Editing a nanobody against a DUF503 domain-containing protein

The target is a DUF503 domain-containing protein from a Bacillota bacterium.

Target sequence: MVVALMTLDLRLEAHSLKEKRMVVKSVLSRMHQRHNLSVYEASCHDVHNRACLAAAWVGPDPDSARRVLESVISLAEQAGAELLAQGLEFF

Starting nanobody, numbered sequentially along its chain: QVQLQESGGGLVQPGGSLRLSCAASGDISDNYIMGWYRQAPGHQRELVAVKDSEGTTLYTESVKGRFTISRDNARKMVYLQMNSLKPEDTAVYYCNAIDDDDDDEDQPGEEYWGQGTQVTVSS

All structures and binding outcomes here are computed predictions, with no experiment behind them.

Trial 1. Do D52T in CDR2 and D102Q in CDR3 make the starting nanobody a better binder? Prediction: no, a much worse one. D52 packs against the target's helical M22, while D102 has no steady partner. The variant has no reliable pose, and neither edit can be blamed alone. The starting design remains the template, the best design so far.

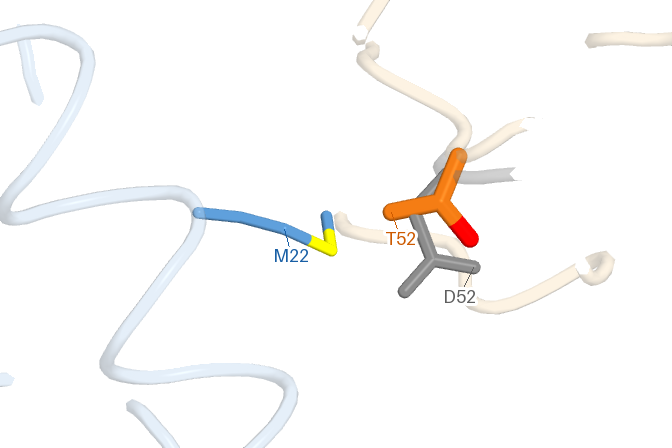
D52T beside target M22, with the old side chain gray, the new one orange and target residues blue. Each close-up shows one of several predicted models, with close polar atoms joined by dashes; some don't hold up in repeat predictions, and the text doesn't count them.

Trial 2. Does P108D in CDR3 lose or gain affinity relative to the template? Prediction: it loses affinity. The proline rests against target L28, S29, H32 and V39, and with aspartate the binder cannot be placed confidently. A charge probably suits this partly hydrophobic pocket poorly. The edit is dropped.

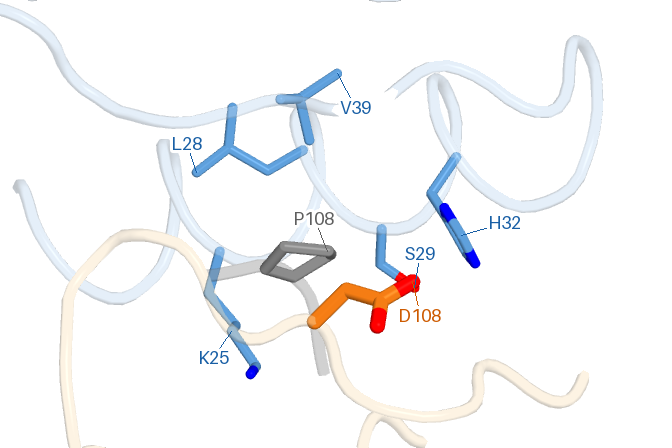
P108D with target K25, L28, S29, H32 and V39.

Trial 3. What verdict does I33T in CDR1 get for binding the target? Prediction: unfavorable; binding goes down. Isoleucine packs against target M22 and K25, whereas threonine leaves the pose uncertain. The smaller, more polar side chain likely covers the methionine and the lysine's carbon chain less well. I33 stays.

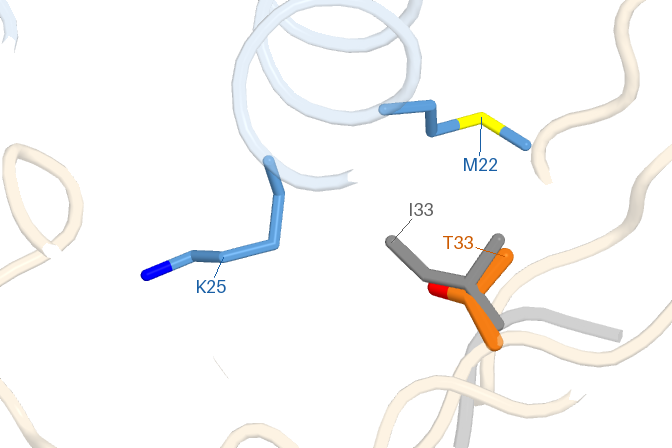
I33T with target M22 and K25.

Trial 4. Do I33Q in CDR1 and D106F in CDR3 damage binding? Prediction: they do; binding suffers. I33 lies against target M22 and K25, and D106 hydrogen-bonds to target H45 while sitting near the like-charged E41. No dependable pose emerges once both are replaced. Their separate effects are unknown, and neither is kept.

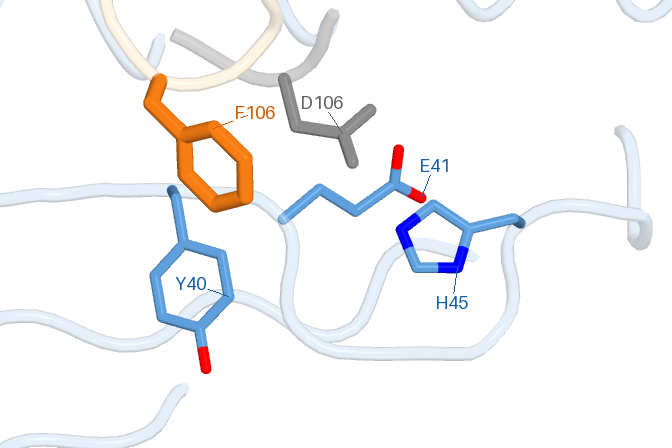
D106F, laid onto the earlier design's pose, with target Y40, E41 and H45.

Trial 5. Does I33R make the nanobody a better binder? Prediction: no, a far worse one. Where isoleucine meets target M22 and K25, arginine gives no convincing arrangement. A long, positive side chain plausibly fits badly between a methionine and another positive charge. The template is unchanged.

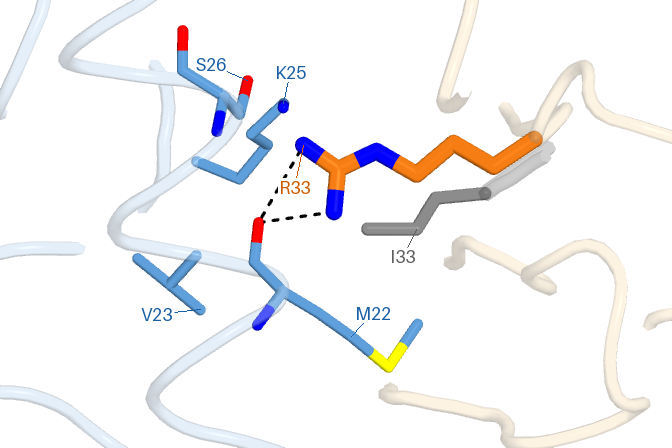
I33R with target M22, V23, K25 and S26.

Trial 6. Does D52L lose or gain affinity? Prediction: it loses a great deal. Leucine might seem a natural partner for target M22, which D52 touches, yet the model finds no settled pose. That contact does not explain the loss; aspartate may help shape CDR2. D52 is retained.

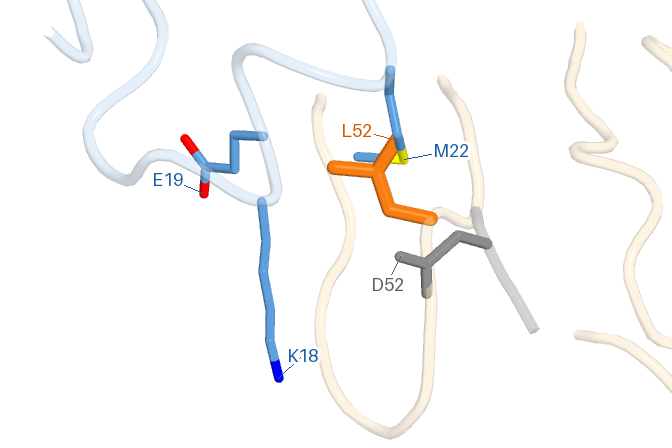
D52L, laid onto the earlier design's pose, with target K18, E19 and M22.

Trial 7. What is the verdict on T56P in CDR2? Prediction: strongly unfavorable; binding falls sharply. Threonine sits against target K18, E19 and M22, and with proline the docking becomes unreliable. Proline restricts the backbone and lacks an amide hydrogen, so it may distort the loop. The edit is discarded.

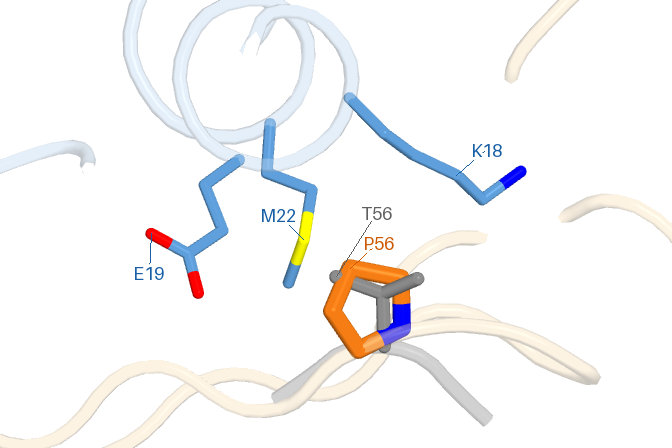
T56P with target K18, E19 and M22.

Trial 8. Does Q107V in CDR3 damage binding? Prediction: it doesn't; binding is about stable. Both residues hydrogen-bond to target K25 through the backbone, which probably explains why the side chain matters little. Binder E105 also comes to touch target R21, without clear benefit. The template keeps Q107.

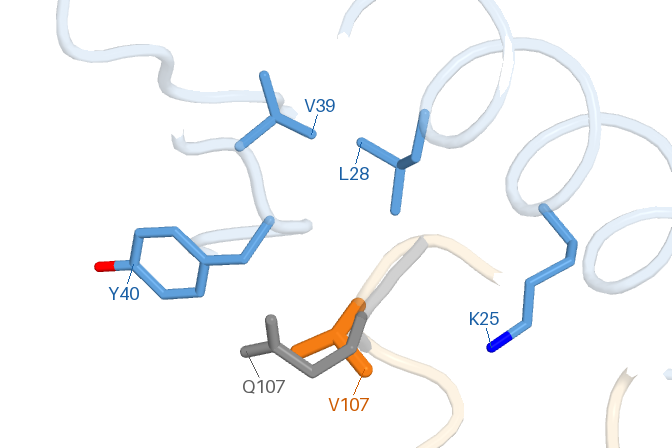
Q107V with target K25, L28, V39 and Y40.

Trial 9. Do D102L and G109R, both in CDR3, make a better binder? Prediction: no, a much worse one. D102 has no lasting target contact, while G109 makes a backbone hydrogen bond to target S29. The variant cannot be positioned with confidence. Arginine may crowd a spot that suits glycine, but the edits are not tested apart, and both are dropped.

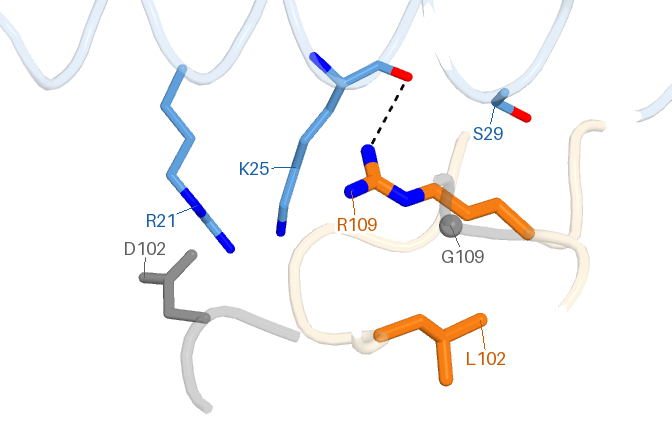
G109R and D102L with target R21, K25 and S29.

Trial 10. Does D106N lose or gain affinity? Prediction: it gains affinity. Aspartate hydrogen-bonds to target H45 but lies near the negative E41, on a target strand. Neutral asparagine packs against E41 instead. Relief of that repulsion apparently outweighs losing both the H45 bond and one between framework Y37 and target S26. D106N enters the template.

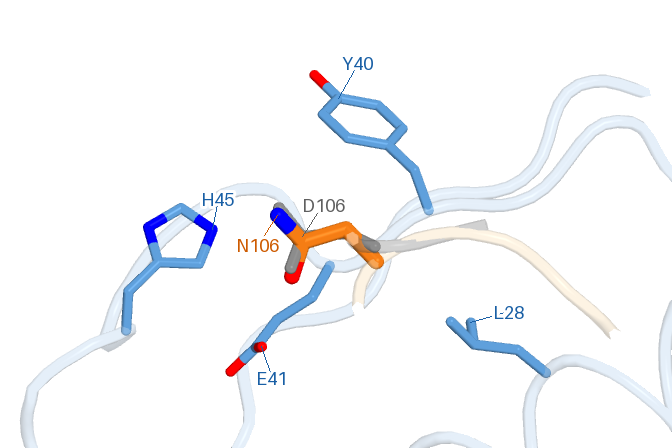
D106N with target L28, Y40, E41 and H45.

Trial 11. What verdict does E111V in CDR3 earn? Prediction: highly favorable; binding rises markedly. Glutamate packs and forms a salt bridge with target R30. Valine gives up the bridge but nestles against target S29, R30 and Q33, keeping the backbone hydrogen bond to Q33. Binder Y37 moves its hydrogen bond from R30 back to S26, and P108 leaves target L28. A snug fit on this helix seems worth more than the charge pair. E111V is carried forward.

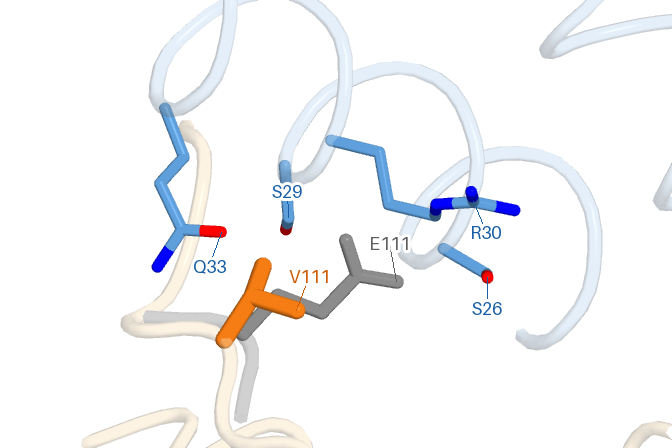
E111V with target S26, S29, R30 and Q33.

Trial 12. Does T57S in CDR2 damage binding? Prediction: it doesn't; binding holds about steady. Threonine and serine both only graze target E19 and M22, so the missing methyl group presumably has little to contribute. T57 stays.

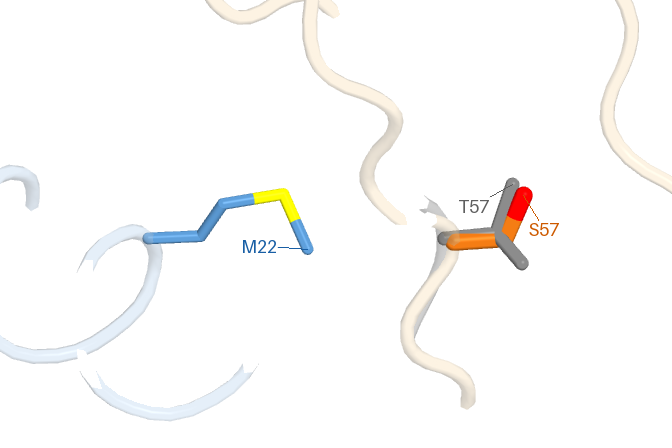
T57S beside target M22.

Trial 13. Does D104G in CDR3 make a better binder? Prediction: no, it is hardly different. Aspartate just brushes target K25, while glycine makes a backbone hydrogen bond to it. Elsewhere, binder Y37 loses its bond to target S26, and T56 loses touch with target M22. These changes may cancel, and the edit is not adopted.

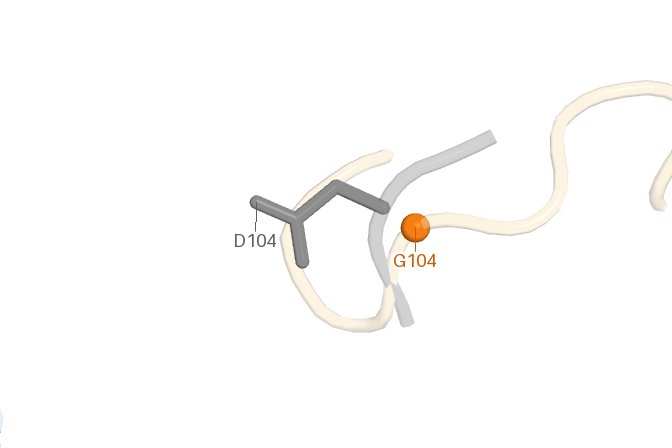
D104G, with no target residue close enough to be drawn.

Trial 14. Does P108V lose or gain affinity? Prediction: neither, to any clear degree. Proline now contacts target S29, H32 and V39; valine exchanges V39 for L28, and binder E105 loses its salt bridge to target R21. Taken with the aspartate result, this suggests the pocket accepts a compact nonpolar residue without requiring the ring. P108 remains.

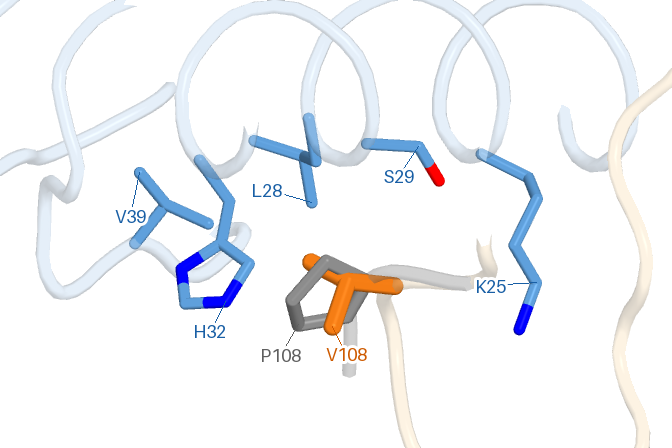
P108V with target K25, L28, S29, H32 and V39.

Trial 15. What is the verdict on D100N in CDR3? Prediction: neutral; binding is roughly flat. Both side chains pack against target K25, and asparagine replaces the salt bridge with a hydrogen bond. A neutral polar partner seems to serve the lysine about equally well here. The template keeps D100.

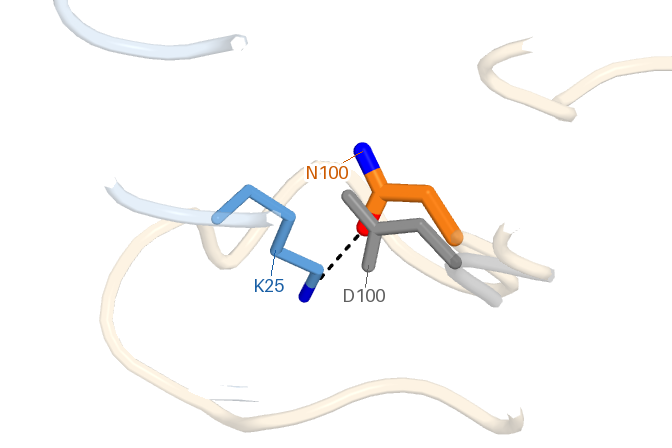
D100N beside target K25.

Trial 16. Does I33W damage binding? Prediction: it does; binding suffers badly. Tryptophan keeps isoleucine's contacts with target M22 and K25 and also reaches R21. However, binder D52 comes away from M22, and T56 from target E19. The large ring probably pushes CDR2 off the helix, so this site appears to select for size as well as hydrophobicity. I33 stays.

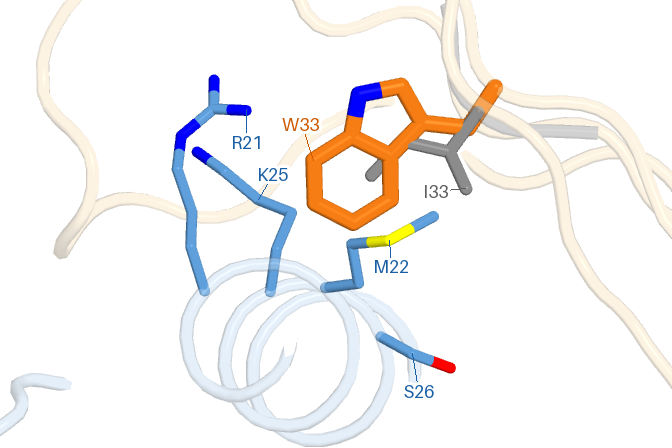
I33W with target R21, M22, K25 and S26.

Trial 17. Does V111Y make a better binder? Prediction: no, a far worse one. Tyrosine keeps valine's contacts with target S29, R30 and Q33. Binder N106 gains a backbone hydrogen bond with target E41 and P108 regains L28, while I98 loses target S29 and E105 its bridge to R21. These exchanges do not readily explain so large a drop, though the bulky ring may shift CDR3. V111 is retained.

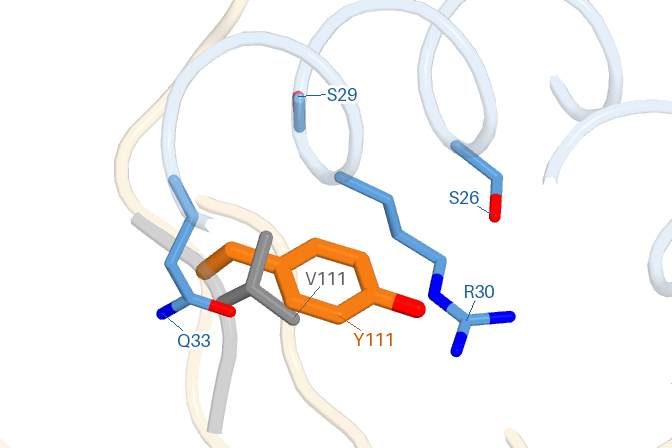
V111Y with target S26, S29, R30 and Q33.

Trial 18. Does the CDR3 pair D101E and E105V lose or gain affinity? Prediction: it gains affinity. Position 101 has no steady target contact before or after. E105 packs and forms a salt bridge with target R21, whereas valine settles against V24 and K25. Binder D102, D103 and N106 gain hydrogen bonds involving backbone atoms with target K25, R21 and E41 respectively, while I98 stops packing on S29 and D100 on K25. Hydrophobic contact may seat the loop better, but neither edit is tested alone. Both are kept.

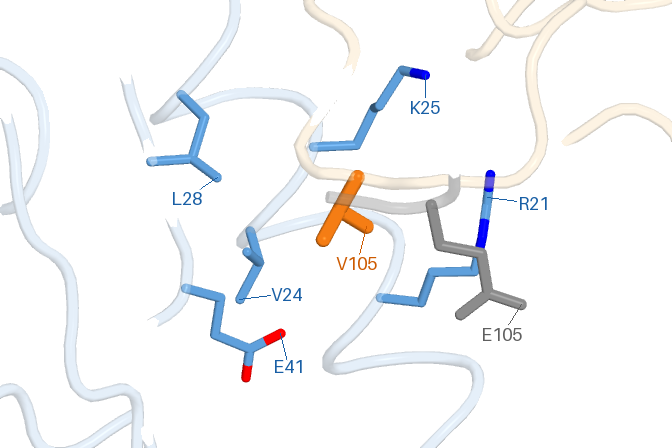
E105V with target R21, V24, K25, L28 and E41.

The best design overall carries D101E, E105V, D106N and E111V. It has a confidently modelled interface and is predicted to bind far better than the start.

Final sequence: QVQLQESGGGLVQPGGSLRLSCAASGDISDNYIMGWYRQAPGHQRELVAVKDSEGTTLYTESVKGRFTISRDNARKMVYLQMNSLKPEDTAVYYCNAIDDEDDDVNQPGEVYWGQGTQVTVSS

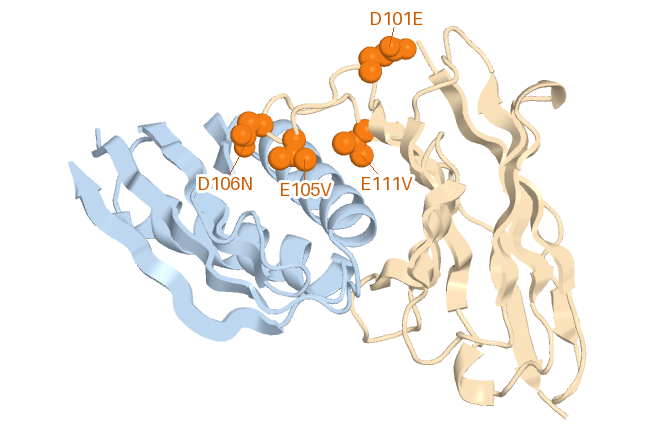
The final complex, with the target pale blue, the binder pale orange and side chains that differ from the start as orange spheres.

What does this target want from a binder? The predictions favor close cover of its helical surface from K18 to Q33. Around target M22, they favor a medium-sized hydrophobic isoleucine at binder position 33, with D52 and T56 preserved and V50 alongside. Further along, they favor compact nonpolar residues: proline or valine at 108, near target H32, and valine at 111, against target S29, R30 and Q33. Valine at 105, against target V24 and K25, is supported only together with D101E.

Near target E41, the predictions favor neutral asparagine at 106. Target R21 and K25 are met by binder aspartates and backbone hydrogen bonds, though positions 100, 104 and 107 each tolerate the edit tried, as does the peripheral 57. G109 bonds to target S29 through its backbone and is safest left alone. Framework Q44, R45 and L47 meet the target's S74, Q78 and A79 patch, and W113 meets R30, but these positions are untested.

The predictions disfavor polar or charged replacements at 33, large aromatic rings at 33 or 111, leucine at 52, proline at 56 and negative charge at 106 or 108. On this surface, a side chain that fits closely can be worth more in the models than a salt bridge.